Biochemist: The target is the ferric uptake regulation protein from a Cloacimonadota bacterium, possibly just one domain of it. Its sequence is: MNKKIDQFKSFLKNNNSLWSSEREQITRFVLSLSNHFSADDLYIQLKQEEYDISRATVYRTLDLLVKSELVLKTQLESGAYLYEHAKNPAHHDHLICNKCGKIIEFHSDGIESLQEQVAKKNEFHMTGHSLRLYGICKECQENEK

The starting design is a 63-residue minibinder: QRIYEVRLPNHPKLKNLRGFRDPVSGEIIVLADNGQDDAEIDAFLKEPEGKEALAQIEAALAQ

The two are predicted to dock like this:
Amino acid sequence: MNKKIDQFKSFLKNNNSLWSSEREQITRFVLSLSNHFSADDLYIQLKQEEYDISRATVYRTLDLLVKSELVLKTQLESGAYLYEHAKNPAHHDHLICNKCGKIIEFHSDGIESLQEQVAKKNEFHMTGHSLRLYGICKECQENEK
Amino acid sequence: QRIYEVRLPNHPKLKNLRGFRDPVSGEIIVLADNGQDDAEIDAFLKEPEGKEALAQIEAALAQ
């Protein structure tokens, strides 16, 4: 928790954004969540915890959290946005369900090797990568009967 | 309802100014990359230039 808070504070400083009480409240709440959420779900839960934070502030903070890679945003087939806490921000390989927004972190030595070969072939010094594979998770496939 | 975002990328006062309609409240949410505090965006939107930018976003969202 504290390392991710410090990471976000550093991102805000580099992005000329201010660390505020409202941003702290939103960020701590989001980082405590283990499941997907909508901006409206988050807004309602903050109101229930007696935080008086506008919808605009919620969306703007979520936008910053997504840019910092601490939160992932997915647009569902319905058109709605879902957000989820990125569990390992240093590892950016994810399977993303277009239906429910589930995020499955993965690692494949084969994919890593191919990425290194592509970088080497192009004389490119690779400092990182991010891979997102979009589809339908097992649970959503079973629910489509 | 699909969330549709309107962008005004070359606005002189707010970097990457953009907006969309919140599907639950119907409120137009404005985003910018200025990196300051939410109060700065809100203060801008109350000025004549900000009201004009909001009207442009709203008109585009209605299309």
């Amino acid at each position: 928790m504290n390392k991710k808070i410090d990471q976000f504070k550093s991102f805000l400083k580099n992005n000329n954004s201010l660390w505020s009480s409202e941003r702290e409240q939103i960020t701590r709440f989001v980082l405590s969540l283990s499941n997907h959420f909508s901006a409206d779900d988050l807004y309602i839960q903050l109101k229930q915890e007696e935080y008086d934070i506008s919808r605009a502030t919620v969306y703007r903070t979520l936008d910053l959290l997504v840019k910092s890679e601490l939160v992932l945003k997915t647009q569902l087939e319905s058109g709605a946005y879902l957000y989820e806490h990125a569990k390992n921000p240093a590892h950016h390989d994810h399977l993303i369900c277009n239906k429910c927004g589930k995020i499955i972190e993965f690692h494949s030595d084969g994919i890593e090797s191919l990425q290194e070969q592509v970088a080497k072939k192009n004389e490119f010094h690779m400092t990182g990568h991010s891979l997102r594979l979009y589809g339908i998770c097992k649970e959503c496939q079973e629910n489509e009967k | 309802q699909r969330i549709y975002e309107v962008r005004l990328p070359n606005h002189p006062k707010l970097k990457n100014l953009r907006g969309f309609r919140d599907p639950v409240s119907g409120e137009i949410i404005v985003l910018a990359d200025n990196g300051q505090d939410d109060a700065e965006i809100d203060a801008f939107l109350k000025e004549p230039e900000g009201k004009e930018a909001l009207a442009q976003i709203e008109a585009a969202l209605a299309q």

Where does it sit on the target?

Structural biologist: On a mostly helical surface rich in arginine. Target R60 meets binder V30, L31, D38, I41 and D42, while target Y59 lies against binder F20, D22 and I29. All the structures and binding outcomes here are computed, not measured.

Biochemist: Each variant mutates the best binder so far, which we call the template. Should I prioritize L45E for making?

Structural biologist: No, predicted binding falls sharply. L45, in the binder's first helix, only grazes target R60, and glutamate forms a salt bridge with it. Binder A32 also reaches R60, while binder R2 and I3 lose their hydrogen bonds to target Q75 and G79. These contacts don't readily explain so large a drop.

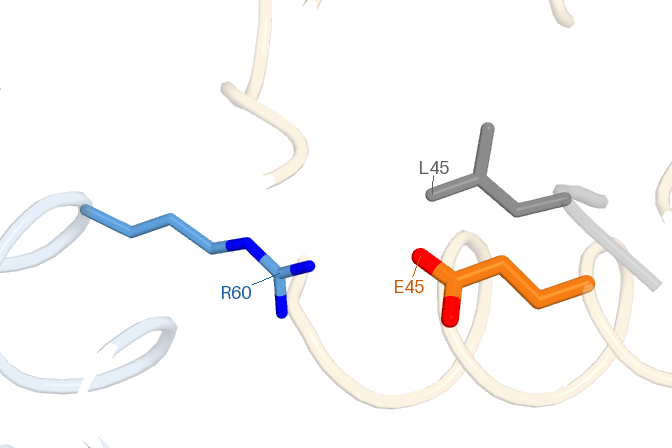
L45E beside target R60, with the old side chain gray, the new one orange and the target blue. These views use one predicted model apiece and draw its polar contacts as dashes; a bond that most other predictions lack is treated as absent in the text.

Biochemist: Is the variant with I3Q and D38E a better binder than the template?

Structural biologist: No, it is predicted to be much poorer. Binder position 3 lets go of target G79 and Y81. In the first helix, the longer E38 keeps the salt bridge to target R60 and adds one to R23, but loses the hydrogen bond to T57. Either mutation could be responsible.

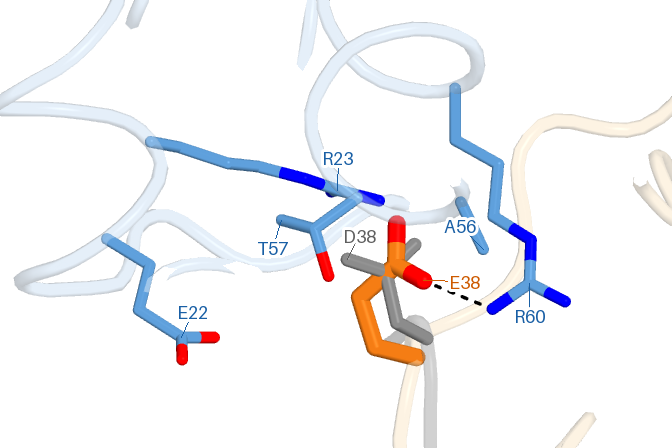
D38E among target E22, R23, A56, T57 and R60.

Biochemist: Does G35H leave binding unchanged?

Structural biologist: No, predicted binding goes up, and this becomes the template. The loop glycine makes a backbone hydrogen bond to target S17, whereas histidine bonds to the backbone of target N16. Binder L31 also gains contact with target Y59. A polar side chain may anchor the loop better. The hydrogen bonds to target Q75 and G79 disappear here too, so they seem dispensable.

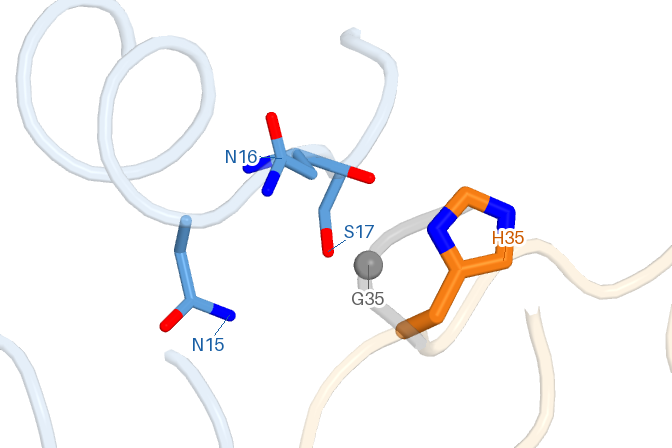
G35H beside target N15, N16 and S17.

Biochemist: Does Q1N deserve priority?

Structural biologist: No, expected binding falls. The binder's first residue goes from no stable contact to brushing target G79. Elsewhere, binder D22 comes near the like-charged target D40, while a similar pairing of binder R18 with target K67 disappears. No clear cause emerges.

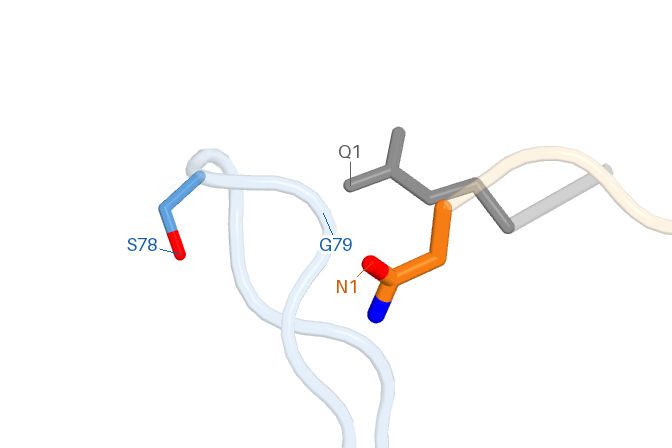
Q1N near target S78 and G79.

Biochemist: Does the D38Y variant bind better than the template?

Structural biologist: No, far worse in the prediction, with no reliable bound arrangement. The aspartate hydrogen-bonds to target T57 and pairs with R60. Tyrosine removes the charge and probably crowds that spot.

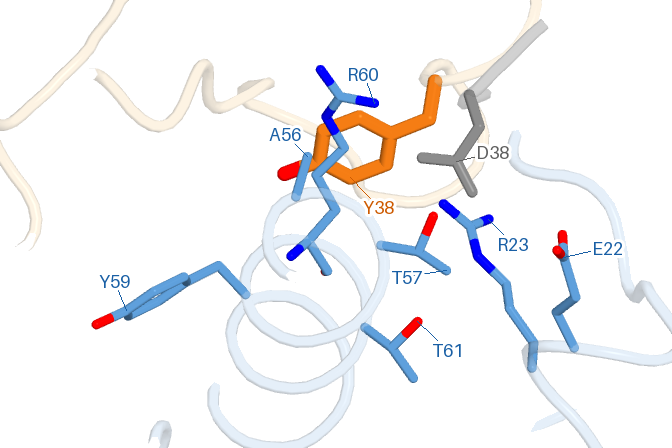
D38Y laid onto the template's pose, near target E22, R23, T57 and R60.

Biochemist: Is binding the same with I41E?

Structural biologist: No, predicted binding drops steeply, and the binder cannot be placed with confidence. I41, in the first helix, rests against target R60. Glutamate might seem a natural partner, but arginine also offers a surface for packing, and this position may need a nonpolar side chain to cover it.

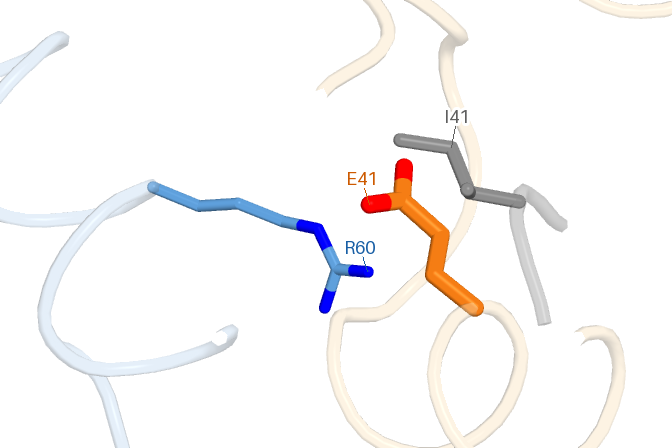
I41E beside target R60.

Biochemist: Should I prioritize L31M with Q36E?

Structural biologist: No, computed binding is much weaker. On the binder's third strand, methionine keeps target R60 but trades Y59 for D63. In the loop, E36 retains its backbone bond to target R23 and touches L64, but loses glutamine's packing on R60 and hydrogen bond to D63. Replacing a hydrogen-bond donor with an acid near that aspartate could be costly, though neither mutation is tested alone.

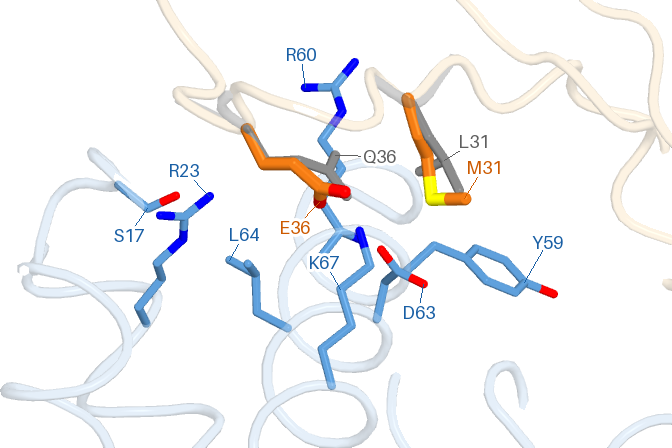
Q36E and L31M with target R23, Y59, R60, D63 and L64.

Biochemist: Is D37W an improvement on the template?

Structural biologist: No, it is modelled as a far poorer binder. This loop aspartate forms a salt bridge with target R23 and a hydrogen bond to the L18 backbone. Tryptophan instead lies against target N16 and S17 and bonds to the N16 backbone, which apparently cannot replace those anchors.

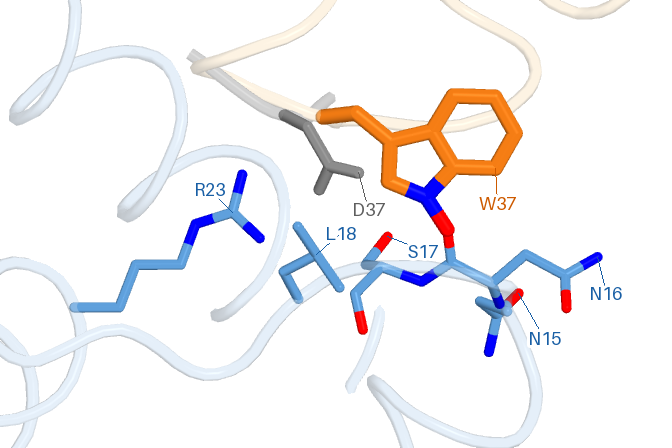
D37W with target N15, N16, S17, L18 and R23.

Biochemist: Do S25T and N34E together leave binding unchanged?

Structural biologist: No, predicted binding rises, and both loop mutations join G35H in the template. Threonine contacts target R55 just as serine does. Binder N34 only skims target N15, whereas the longer glutamate packs against it and hydrogen-bonds to N16. Binder H35 also gains a backbone-to-backbone bond with target N16. The visible gains cluster around E34, but a contribution from T25 can't be excluded.

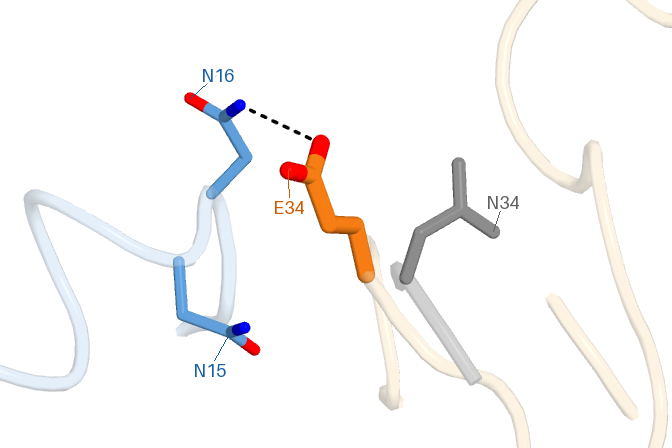
N34E beside target N15 and N16.

Biochemist: Would you put F20R with I41L high on the list to make?

Structural biologist: No, expected binding falls a long way, and no dependable pose emerges. F20, on the binder's second strand, lies against target Y59, and I41 against target R60. Arginine brings positive charge toward an already basic surface, and leucine changes the packing shape. Either might do the damage.

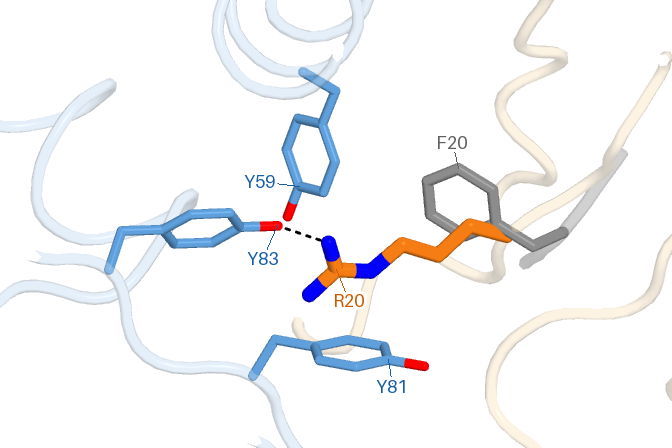
F20R near target Y59, Y81 and Y83.

Biochemist: Does F20L with E34Y make a better binder?

Structural biologist: No, a much poorer one by prediction. Leucine still touches target Y59. Tyrosine reaches target F11, N15 and K67 but gives up the hydrogen bond to N16. Binder D33, H35 and Q36 also lose backbone bonds to target N15 and S17. A disturbed loop is a plausible cause, though losing the ring at binder position 20 may matter too.

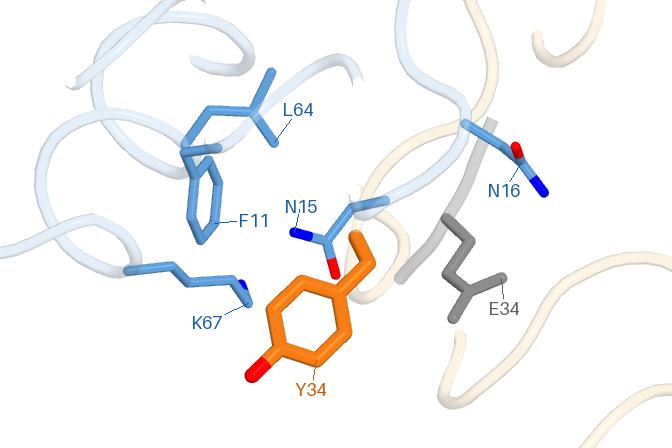
E34Y among target F11, N15, N16, L64 and K67.

Biochemist: Does E27Y leave binding as it is?

Structural biologist: No, modelled binding goes far down, and the placement becomes uncertain. E27, on the binder's third strand, has only a glancing contact with target R55, so the contacts explain little. Its negative charge may help at a distance.

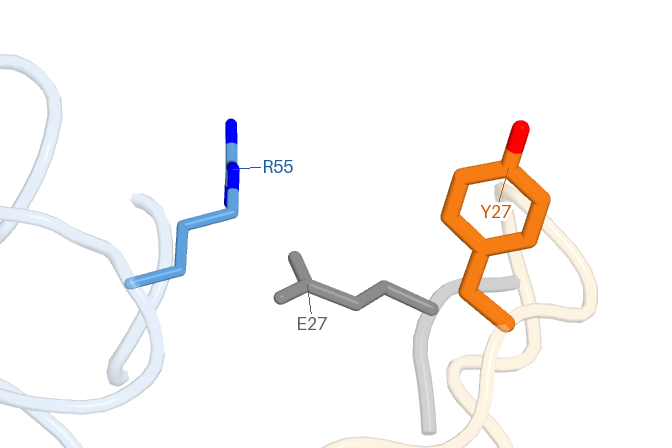
E27Y laid onto the template's pose beside target R55.

Biochemist: Should D42W be a priority?

Structural biologist: No, predicted binding falls heavily, without a convincing complex. D42, in the binder's first helix, forms a salt bridge with target R60. Tryptophan cannot supply that, and its bulk may be hard to accommodate.

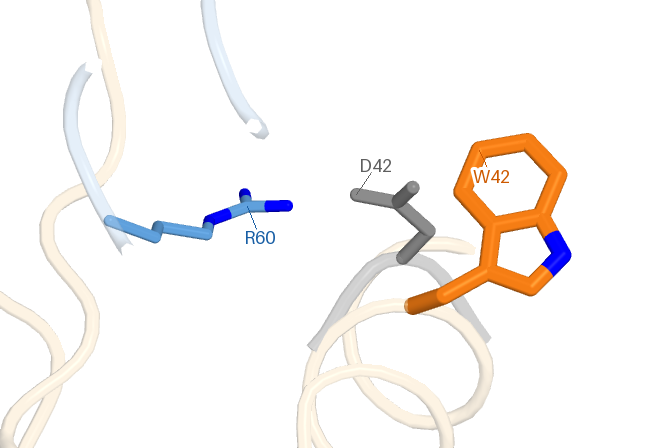
D42W laid onto the template's pose beside target R60.

Biochemist: What about I41E again, now with T25 and E34 present? Does it beat the template?

Structural biologist: No, it is again predicted to bind far worse, with no trustworthy pose. The added loop contacts apparently don't compensate for losing the isoleucine against target R60.

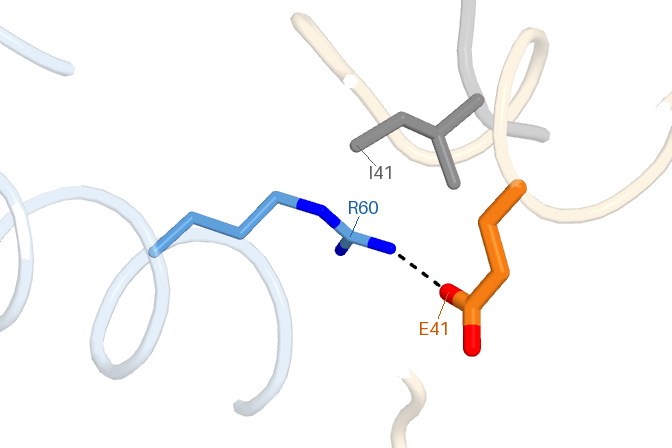
I41E in the current template, beside target R60.

Biochemist: Is binding unaffected by V30A with D42H?

Structural biologist: No, computed binding drops greatly, and the pose is unresolved. V30, on the binder's third strand, bonds to target R60 through its backbone, which alanine could in principle still do. Histidine removes the acid that pairs with the same arginine. That loss fits the D42W result, but the smaller alanine might also loosen the strand.

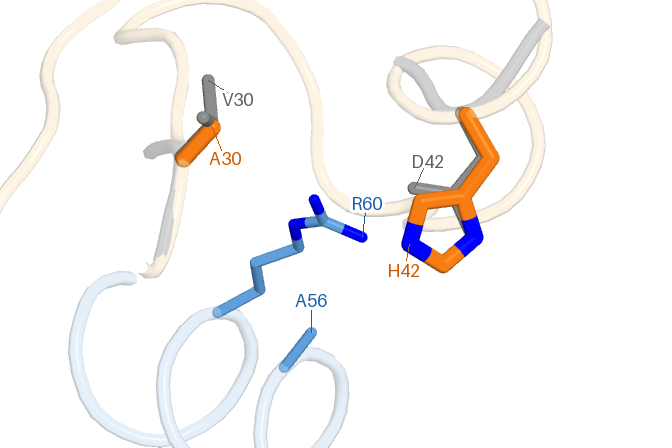
V30A and D42H laid onto the template's pose, near target A56 and R60.

Biochemist: Is V24N with V30W worth prioritizing?

Structural biologist: No, it is expected to bind much more weakly, and it finds no secure position. Binder V24, in a loop, packs against target D40. Asparagine makes that contact polar, while tryptophan could displace the backbone that holds target R60. Their effects can't be separated.

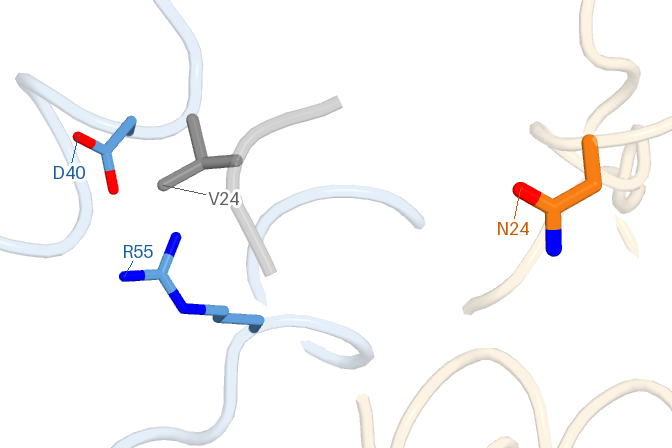
V24N laid onto the template's pose, near target D40 and R55.

Biochemist: Is the I29E variant the better binder?

Structural biologist: No, the prediction is far poorer, with no well-defined complex. I29, on the binder's third strand, covers target A56 and Y59. Glutamate would probably bury a charge against that largely nonpolar patch.

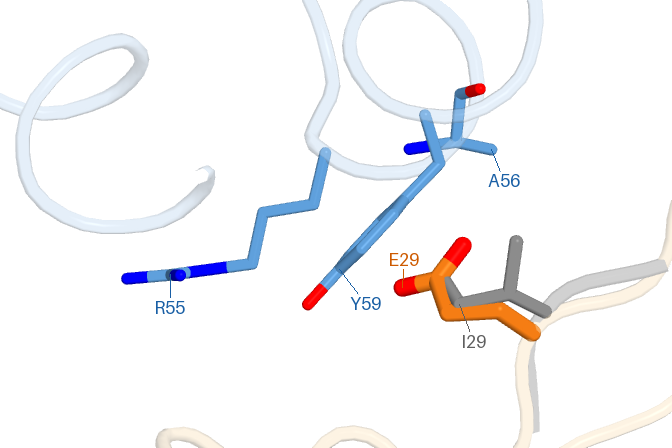
I29E laid onto the template's pose, near target R55, A56 and Y59.

Biochemist: Do F20E and E34P leave binding unchanged?

Structural biologist: No, predicted binding declines sharply. Binder E20 still touches target Y59 and even gains a salt bridge to K73. Proline only brushes target N15, S17 and K67, with no hydrogen bond to N16, and binder D33 loses its backbone bond to target N15. Binder D22 and D33 also come close to the target acids D40 and D63, respectively. The lost ring, the altered loop or both could outweigh the new bridge.

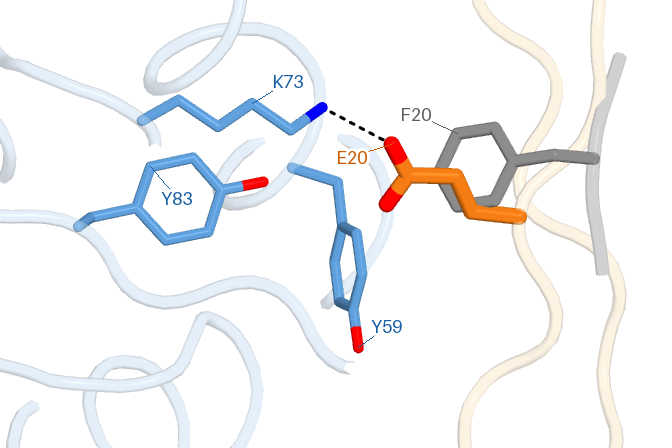
F20E with target Y59, K73 and Y83.

Biochemist: Should I prioritize D38Q?

Structural biologist: No, modelled binding is far lower, and the bound arrangement is unreliable. Glutamine can form hydrogen bonds, but it is longer than aspartate and has no charge for target R60. Taken with the tyrosine and glutamate variants, this suggests that bridging target T57 and R60 takes a side chain both short and acidic.

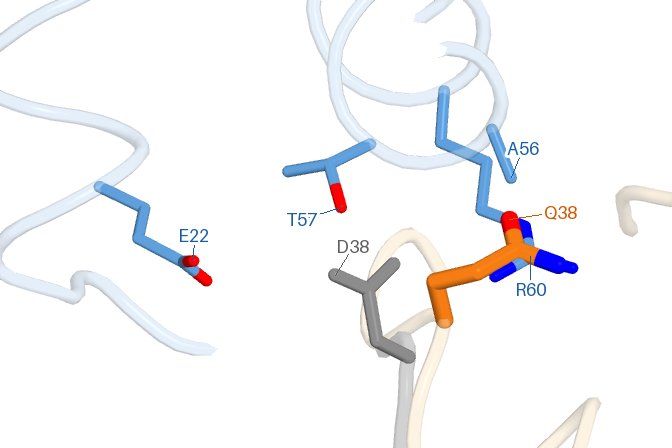
D38Q laid onto the template's pose, near target E22, A56, T57 and R60.

Biochemist: Which design comes out best overall?

Structural biologist: The one carrying S25T, N34E and G35H. It is predicted to bind far better than the starting design, with a confidently modelled interface. Its sequence is: QRIYEVRLPNHPKLKNLRGFRDPVTGEIIVLADEHQDDAEIDAFLKEPEGKEALAQIEAALAQ

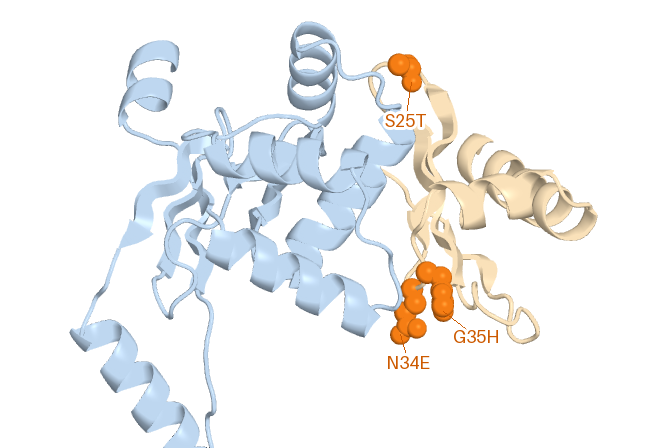
The final complex, with the target pale blue, the binder pale orange and the side chains changed by S25T, N34E and G35H as orange spheres.

Biochemist: So what does this target want from a binder?

Structural biologist: The predictions favor surrounding target R60 with both charge and packing: aspartates at binder positions 38 and 42, nonpolar L31 and I41, and the backbone of V30. Next to it, target Y59 and A56 suit a hydrophobic face, supplied by binder F20 and I29. Binder D22, D37 and D33 pair with target R55, R23 and K67, respectively, although only D37 is probed by mutation.

They also favor a polar binder loop, from positions 33 to 37, that hydrogen-bonds along target N15 to L18. Both improved variants include a mutation there, giving E34 and H35, while binder Q36 offers a donor to target D63.

They disfavor acids at the binder's packing positions 29 and 41, large aromatics in place of its acids, and variants that break the loop's backbone bonds. A new salt bridge is not enough by itself, since several variants gain one and are still predicted to bind much worse.